# Designing a minibinder against Sutterella Cas2

The starting design is an 89-residue minibinder of helices and strands, and it has no reliably defined position on its target, the type I-E CRISPR-associated endoribonuclease Cas2 from Sutterella. All structures and effects described here are computed from models of the interface rather than measured.

Target sequence: MLVVFADKIPDRIRGKMKLWFIEPIPTCFVSSVSDALAVEVAEKLYELCDDDSSILIVRSTNTPPGYVLKSRYGKASTLQKKVVSFNGLQLVQTLSPLPENNQPPEGG

Starting design: GFSYEELDLTAEEAEEFAKRQFPDDPRKRRAFIELIRRARRLQARRVELDGKAFYVVAFEMPDGSVLEYPFNSPRVRRLFERFRRRRRR

Computed backbone of the complex, before any changes:
């Protein structure tokens, strides 16, 4: 099974992804077909999307560390997930600002 | 269809994941245990679609961010099911 987070992808590419992926939550695509076909589709997405698109692919593997992460982020990425490393572990960080440090500018 | 489940983990339960996931990699096992110690909340999460499942251990960190470690293995599936049964009592 592959999980793909993608933002700002062209509508025609998004429509094609829905043939092989389901989007259970916005920007998150989960493969509904064999891993081999899902990988082909995800790599095609990676090739066909513009520099504006942000793409994070998470693929489980049978080899250490047990998964492969592949990502690129568009110039104005709005994805709230990024790959981080902690002492040799690769993790996916979901960005969630602290309440005290995440005040909007004065909008009055 | 699609299903989604969350289980709050104890530190001991999260350490069982580390032992099963990294039996031959003590550096990664120690790093995982350090995240367990730093996190304010630990969860196992399961996403299932049409009989295929994807598993994550989520570490809620003191700064409000969430770090997610994905797995996909039969050992993790069985461990998740065991922990789910513990909650039913």
């Amino acid at each position: 099974m592959l999980v793909v987070f993608a933002d700002k992808i062209p509508d025609r590419i998004r429509g094609k992804m829905k043939l092989w992926f389901i989007e259970p939550i916005p920007t998150c695509f989960v493969s509904s077909v064999s891993d081999a076909l899902a990988v082909e589709v995800a790599e095609k997405l990676y090739e066909l999307c513009d520099d504006d698109s942000s793409i994070l692919i998470v693929r489980s593997t049978n080899t250490p560390p047990g998964y492969v992460l592949k990502s690129r982020y568009g110039k104005a990425s709005t994805l709230q997930k990024k790959v981080v490393s902690f002492n040799g572990l690769q993790l996916v960080q979901t960005l969630s600002p602290l309440p005290e440090n995440n005040q909007p500018p004065e909008g009055g | 269809g699609f299903s989604y489940e969350e289980l709050d983990l104890t530190a001991e339960e999260a350490e069982e994941f580390a032992k099963r996931q990294f039996p031959d990699d003590p550096r990664k096992r120690r790093a995982f245990i350090e995240l367990i110690r730093r996190a304010r909340r630990l969860q196992a999460r399961r996403v299932e679609l049409d009989g295929k499942a994807f598993y994550v251990v989520a570490f809620e960190m003191p700064d409000g961010s969430v770090l997610e470690y994905p797995f996909n293995s039969p050992r993790v599936r069985r461990l998740f099911e065991r922990f789910r049964r513990r909650r039913r009592r």

Each design mutates the current lead, the best binder so far, and is compared with it. Mutations always refer to the binder.

## The second helix and fourth strand

The first design combines L35Y in the second helix with L67I in the fourth strand. With the binder unplaced, neither leucine has known partners. Predicted binding is reduced, and the pose remains too uncertain to suggest why.

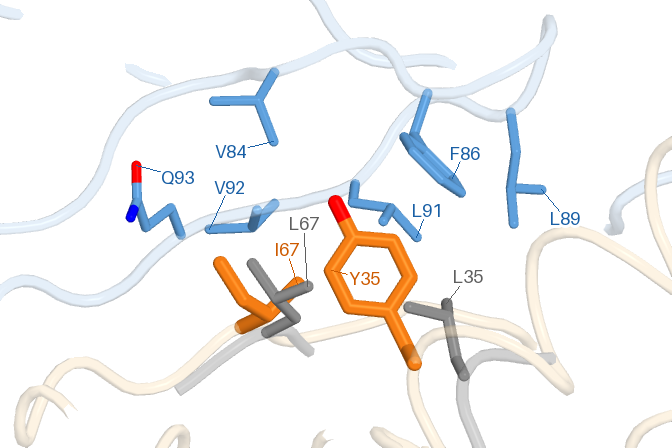
L67I and L35Y near target Phe86, Leu91 and Gln93, with old side chains gray, new ones orange and target residues blue. Dashes in these pictures mark polar contacts in a single prediction; the text follows the consensus of the predictions, so the two can differ.

F32M and F71T replace a phenylalanine in each of the same elements, again without established contacts. Predicted binding is essentially unchanged, and no dependable pose emerges.

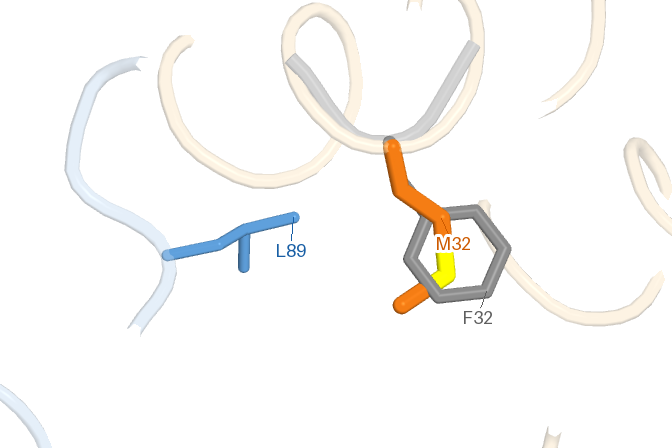
F32M near target Leu89, with the old binder superposed on the new pose.

L67I returns alongside E68K, which reverses the charge of the neighboring, equally unplaced strand residue. The pair is expected to reduce affinity, though there are no trustworthy contacts to explain this.

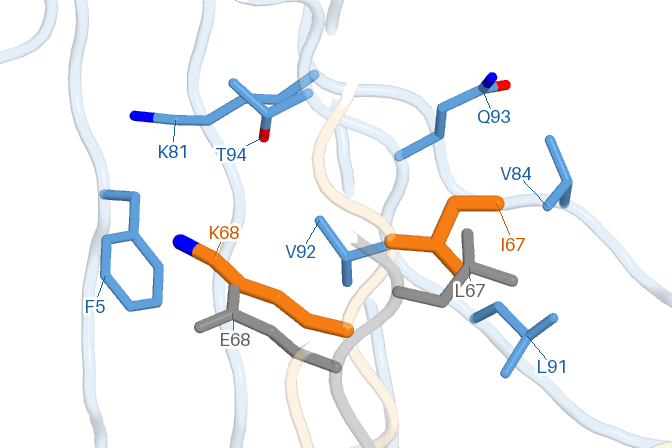
E68K and L67I near target Lys81, Val92, Gln93 and Thr94.

A31I and L35I put isoleucines at two helix positions with no assigned partners. Predicted binding weakens, and the binder still does not settle. Isoleucine suits helices less well than alanine or leucine, which may contribute.

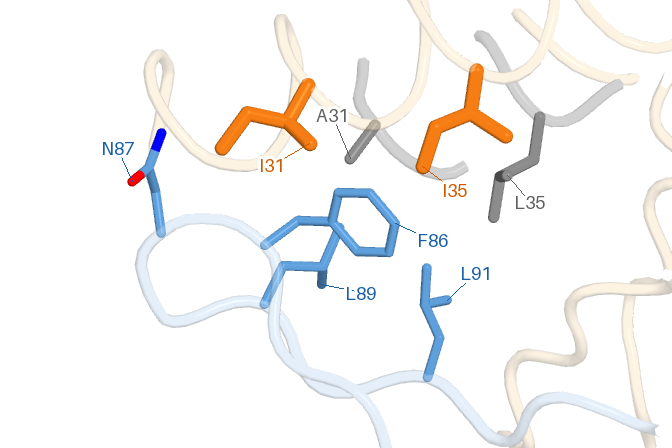
A31I and L35I near target Phe86, Asn87, Leu89 and Leu91.

## Around the target's Met1 and Val3

F54M alters the third strand and N72F the loop after the fourth; neither original residue has defined contacts. Predicted binding is greatly improved, and this design becomes the current lead. The binder now has a clear pose, with Met54 against target Val3 and Phe72 against target Met1, Val3, Val58 and Ser60. Covering this largely nonpolar patch probably anchors it, although the two contributions cannot be separated.

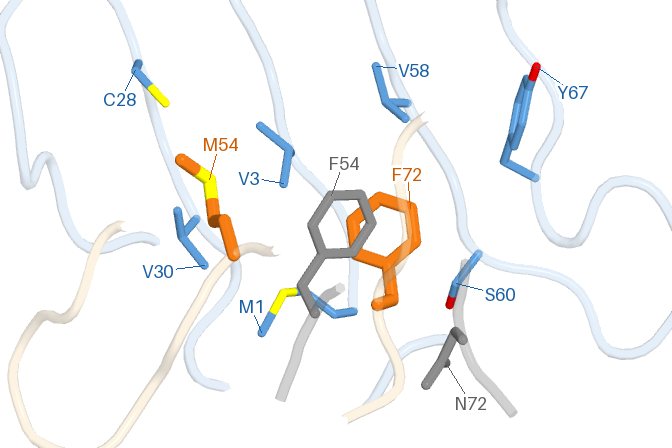
N72F and F54M with target Met1, Val3, Val58 and Ser60.

The next design carries K52R and Y69V. Binder Lys52 rests on target Met1, while Tyr69 hydrogen-bonds to the backbone of target Pro65 and touches Pro65, Tyr67, Leu89 and Leu91. Predicted binding is about the same, so the lead stays. Arg52 keeps Met1 and bonds to the backbone of target Ser31, whereas Val69 retains only Tyr67. Gain and loss may cancel.

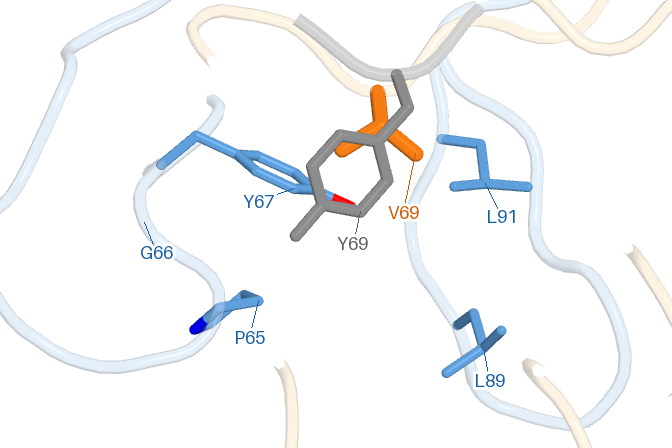
Y69V with target Pro65, Tyr67, Leu89 and Leu91.

K52W replaces the lysine on target Met1, and F72N removes the ring from the Val3 and Val58 patch. Together they are expected to reduce affinity. Neither new residue holds a steady contact, the pose shifts, and Met54 leaves target Val3. This fits an anchoring role for Phe72, though the tryptophan may share the blame.

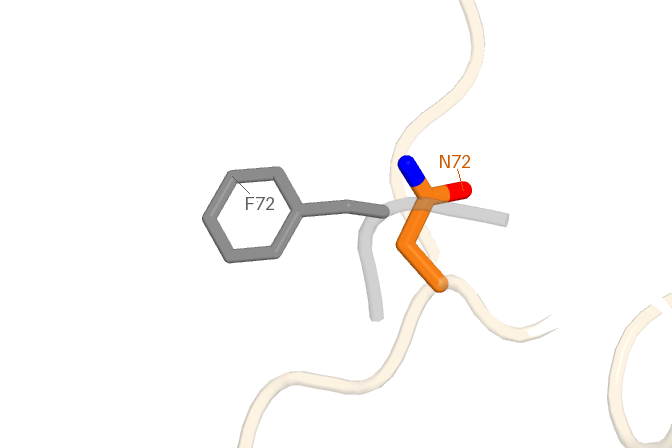
F72N, with the old binder superposed on the new pose.

D50W changes a loop residue with no lasting contact, and M54E replaces the methionine on target Val3. Predicted binding declines. Neither replacement engages the target, and the binder shifts, breaking the salt bridge from its Glu68 to target Lys81. A carboxylate is probably a poor match for the valine's nonpolar surface.

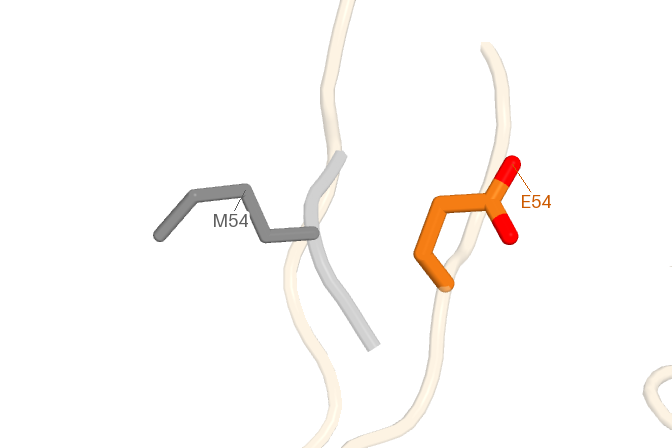
M54E, with the old binder superposed on the new pose.

## The target's Phe86 loop and neighboring strands

L35F enlarges a leucine lying against target Phe86 and Leu91, while A53S changes an alanine that grazes target Met1. Predicted binding falls sharply, and the pose becomes uncertain again. A rigid ring may not fit where leucine does, but the serine's effect is not isolated.

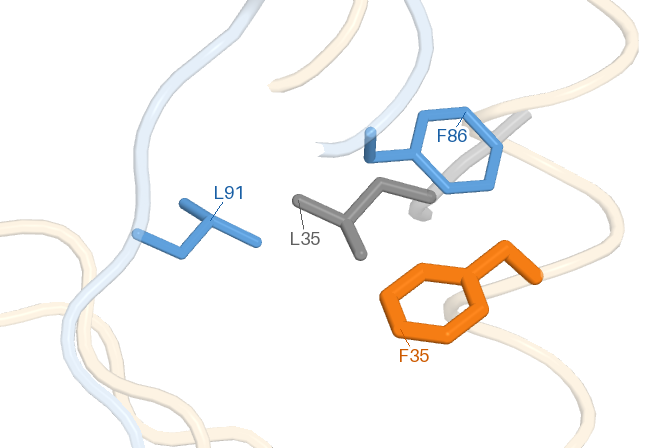
L35F with target Phe86 and Leu91.

K28R changes a helix lysine resting on target Leu89, and E48A trims a second-strand glutamate with no stable partner. The pair is expected to enhance affinity, and both are carried forward. Arg28 still rests on Leu89 and Ala48 makes no steady contact, so the contacts leave the gain unexplained.

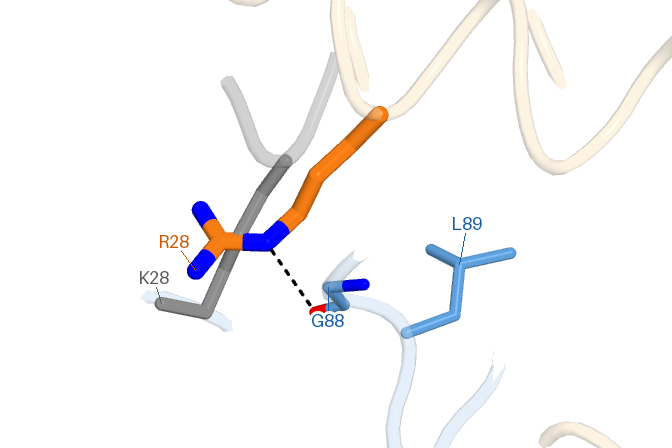
K28R with target Gly88 and Leu89.

R38W replaces an arginine that brushes target Phe86, and P70L a proline seated on target Tyr67. Predicted binding is greatly reduced. Trp38 finds no steady partner, Leu70 touches target Val58 and Val92 instead of Tyr67, and Phe72 loses target Arg59. Proline's constrained backbone may help position the neighboring loop.

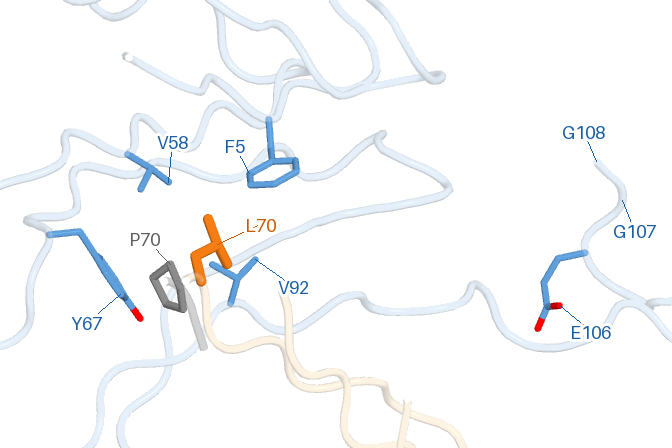
P70L with target Val58, Tyr67 and Val92.

E13Q, V47M, V56I and S65T arrive together. Binder Glu13 and Val56 have no regular partners, Val47 just reaches target Val30, and Ser65 skims target Gln93 and Thr94. Predicted binding is improved, and all four enter the current lead. Met47 spans target Val3, Cys28 and Val30, while the other three make little or no contact. Methionine's longer reach into this hydrophobic patch is the likeliest explanation, though it is never tested alone.

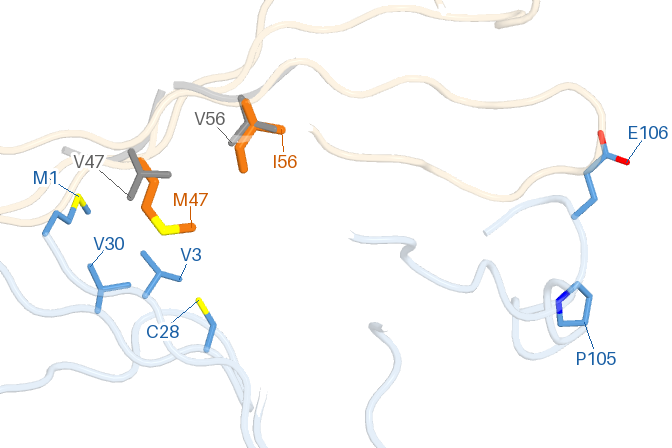
V47M and V56I with target Val3, Cys28 and Val30.

## The target's Val92 strand and nearby loops

F32M, which replaces a ring on target Leu89, is now paired with E68D. Binder Glu68 forms a salt bridge with target Lys81, a hydrogen bond to Thr94 and a backbone pairing with Val92. The design is expected to reduce affinity substantially. Asp68 keeps only the backbone bond, presumably being too short for the others, and Met32 scarcely reaches Leu89.

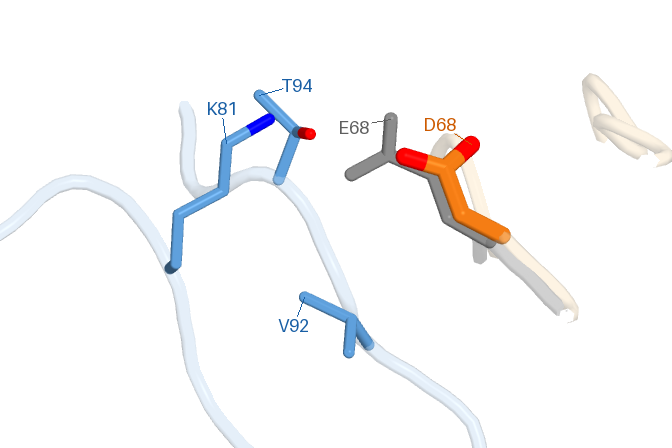
E68D with target Lys81, Val92 and Thr94.

A48W enlarges an alanine at the fringe of target Met1, and E68V removes the carboxylate that binds Lys81 and Thr94. Here too, predicted binding drops steeply. The pose shifts and Trp48 makes no stable contact. Val68 keeps the backbone bond and leans on target Val92, which apparently cannot replace the lost polar interactions.

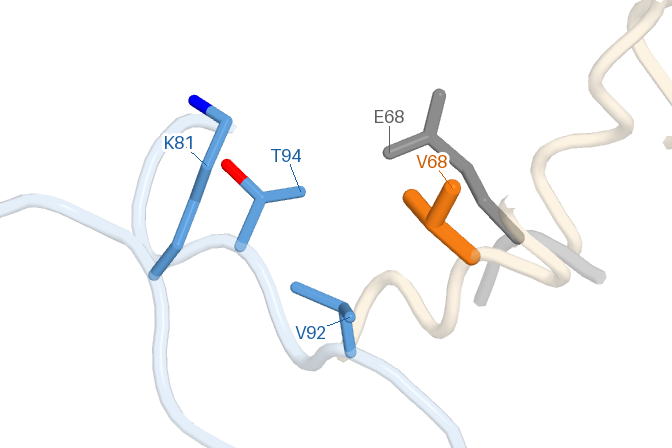
E68V with target Lys81, Val92 and Thr94.

R27S and R28V remove adjacent helix arginines. Arg27 lightly touches target Asn87 and Gly88, while Arg28 bonds to the Gly88 backbone and lies against Gly88 and Leu89. Predicted binding is little changed, and the lead is retained. Ser27 has no steady partner, Val28 meets target Pro65, and binder Leu67 gains target Leu91. Such rearrangements may compensate, suggesting that neither arginine is essential.

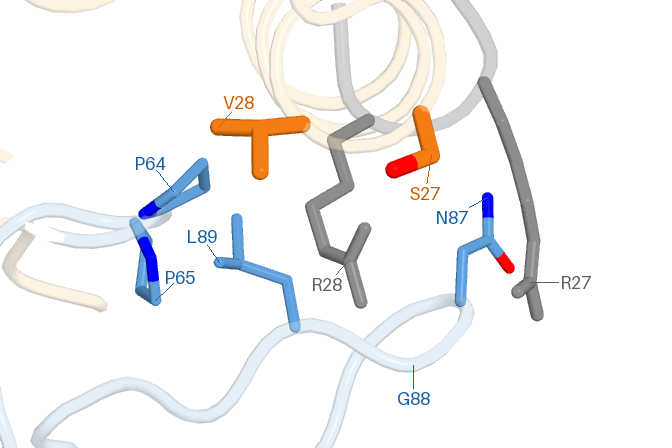
R28V and R27S with target Pro65, Asn87, Gly88 and Leu89.

Another design combines E34K, A53G, E68D and F72E. Binder Glu34 touches target Phe86, Ala53 grazes Met1, Glu68 holds Lys81, Val92 and Thr94, and Phe72 covers Val58, Arg59, Ser60 and Tyr67. A large reduction in affinity is predicted. Lys34 and Gly53 preserve their contacts, but Asp68 again keeps only its backbone bond, and Glu72 reaches only Ser60, hydrogen-bonding to it. Losing both the salt bridge and the aromatic packing plausibly explains the drop.

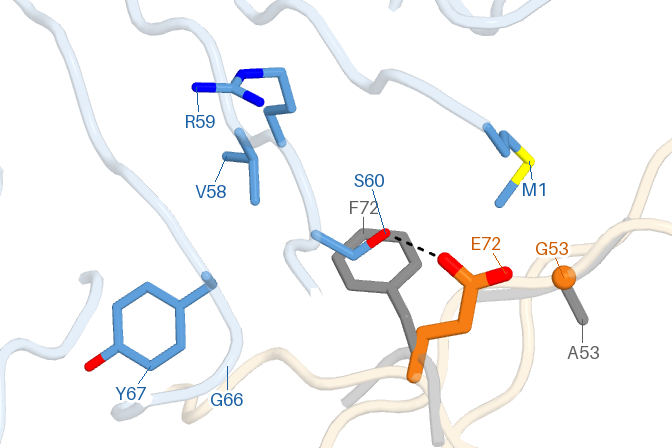
F72E and A53G with target Met1, Val58, Ser60 and Tyr67.

L35V shortens the leucine on target Phe86 and Leu91, while L49R replaces one nestled among target Ile22, Val30, Ser31 and Ser32. Predicted binding is reduced. In a shifted pose, Val35 loses Leu91, and Arg49 keeps Ile22 but trades the rest for Pro24 and a backbone hydrogen bond to Glu23. Both sites probably suit leucine's size and nonpolar character better.

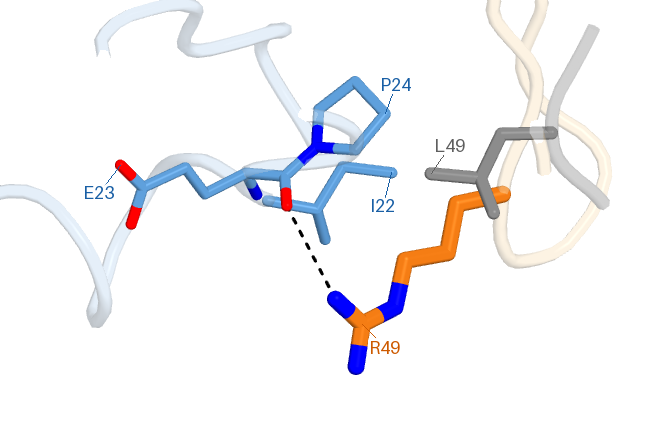
L49R near target Ile22, Glu23 and Pro24, with the old binder superposed on the new pose.

## What the target favors

The best design carries E13Q, K28R, V47M, E48A, F54M, V56I, S65T and N72F. Its modelled interface is well defined, and its predicted binding is far stronger than that of the start.

Final design: GFSYEELDLTAEQAEEFAKRQFPDDPRRRRAFIELIRRARRLQARRMALDGKAMYIVAFEMPDGTVLEYPFFSPRVRRLFERFRRRRRR

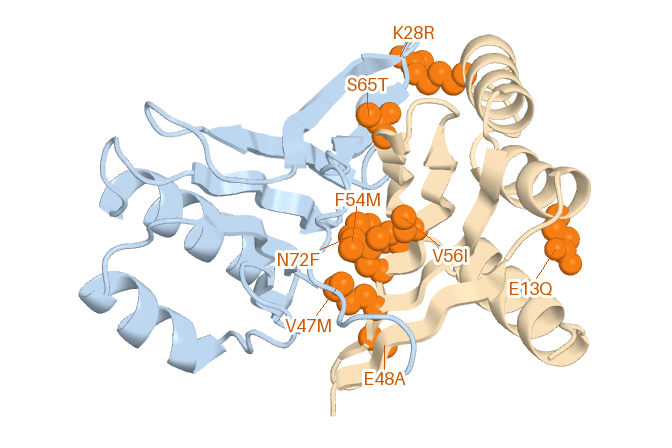
The final complex, with the target pale blue, the binder pale orange and mutated side chains as orange spheres.

The predictions favor hydrophobic coverage of the target's strands: methionines at binder positions 47 and 54 over target Val3, Cys28, Val30 and Val58, leucine at 49 beside Ile22 and Val30, and proline at 70 with phenylalanine at 72 against Val58 and Tyr67. On the helix, they favor Phe32 against target Leu89 and Leu35 against Phe86 and Leu91. The binder's fourth strand pairs with the backbone of target Val92 and Thr94, where position 68 appears to need glutamate's length and charge to reach Lys81.

Binder positions 27, 28 and 69 seem more tolerant. Since mutations always come in combination, individual preferences remain inferences, but the predictions argue against charges at 49, 54 or 72, polar replacements for Phe72, larger or beta-branched residues at 35, and shortening or neutralizing Glu68.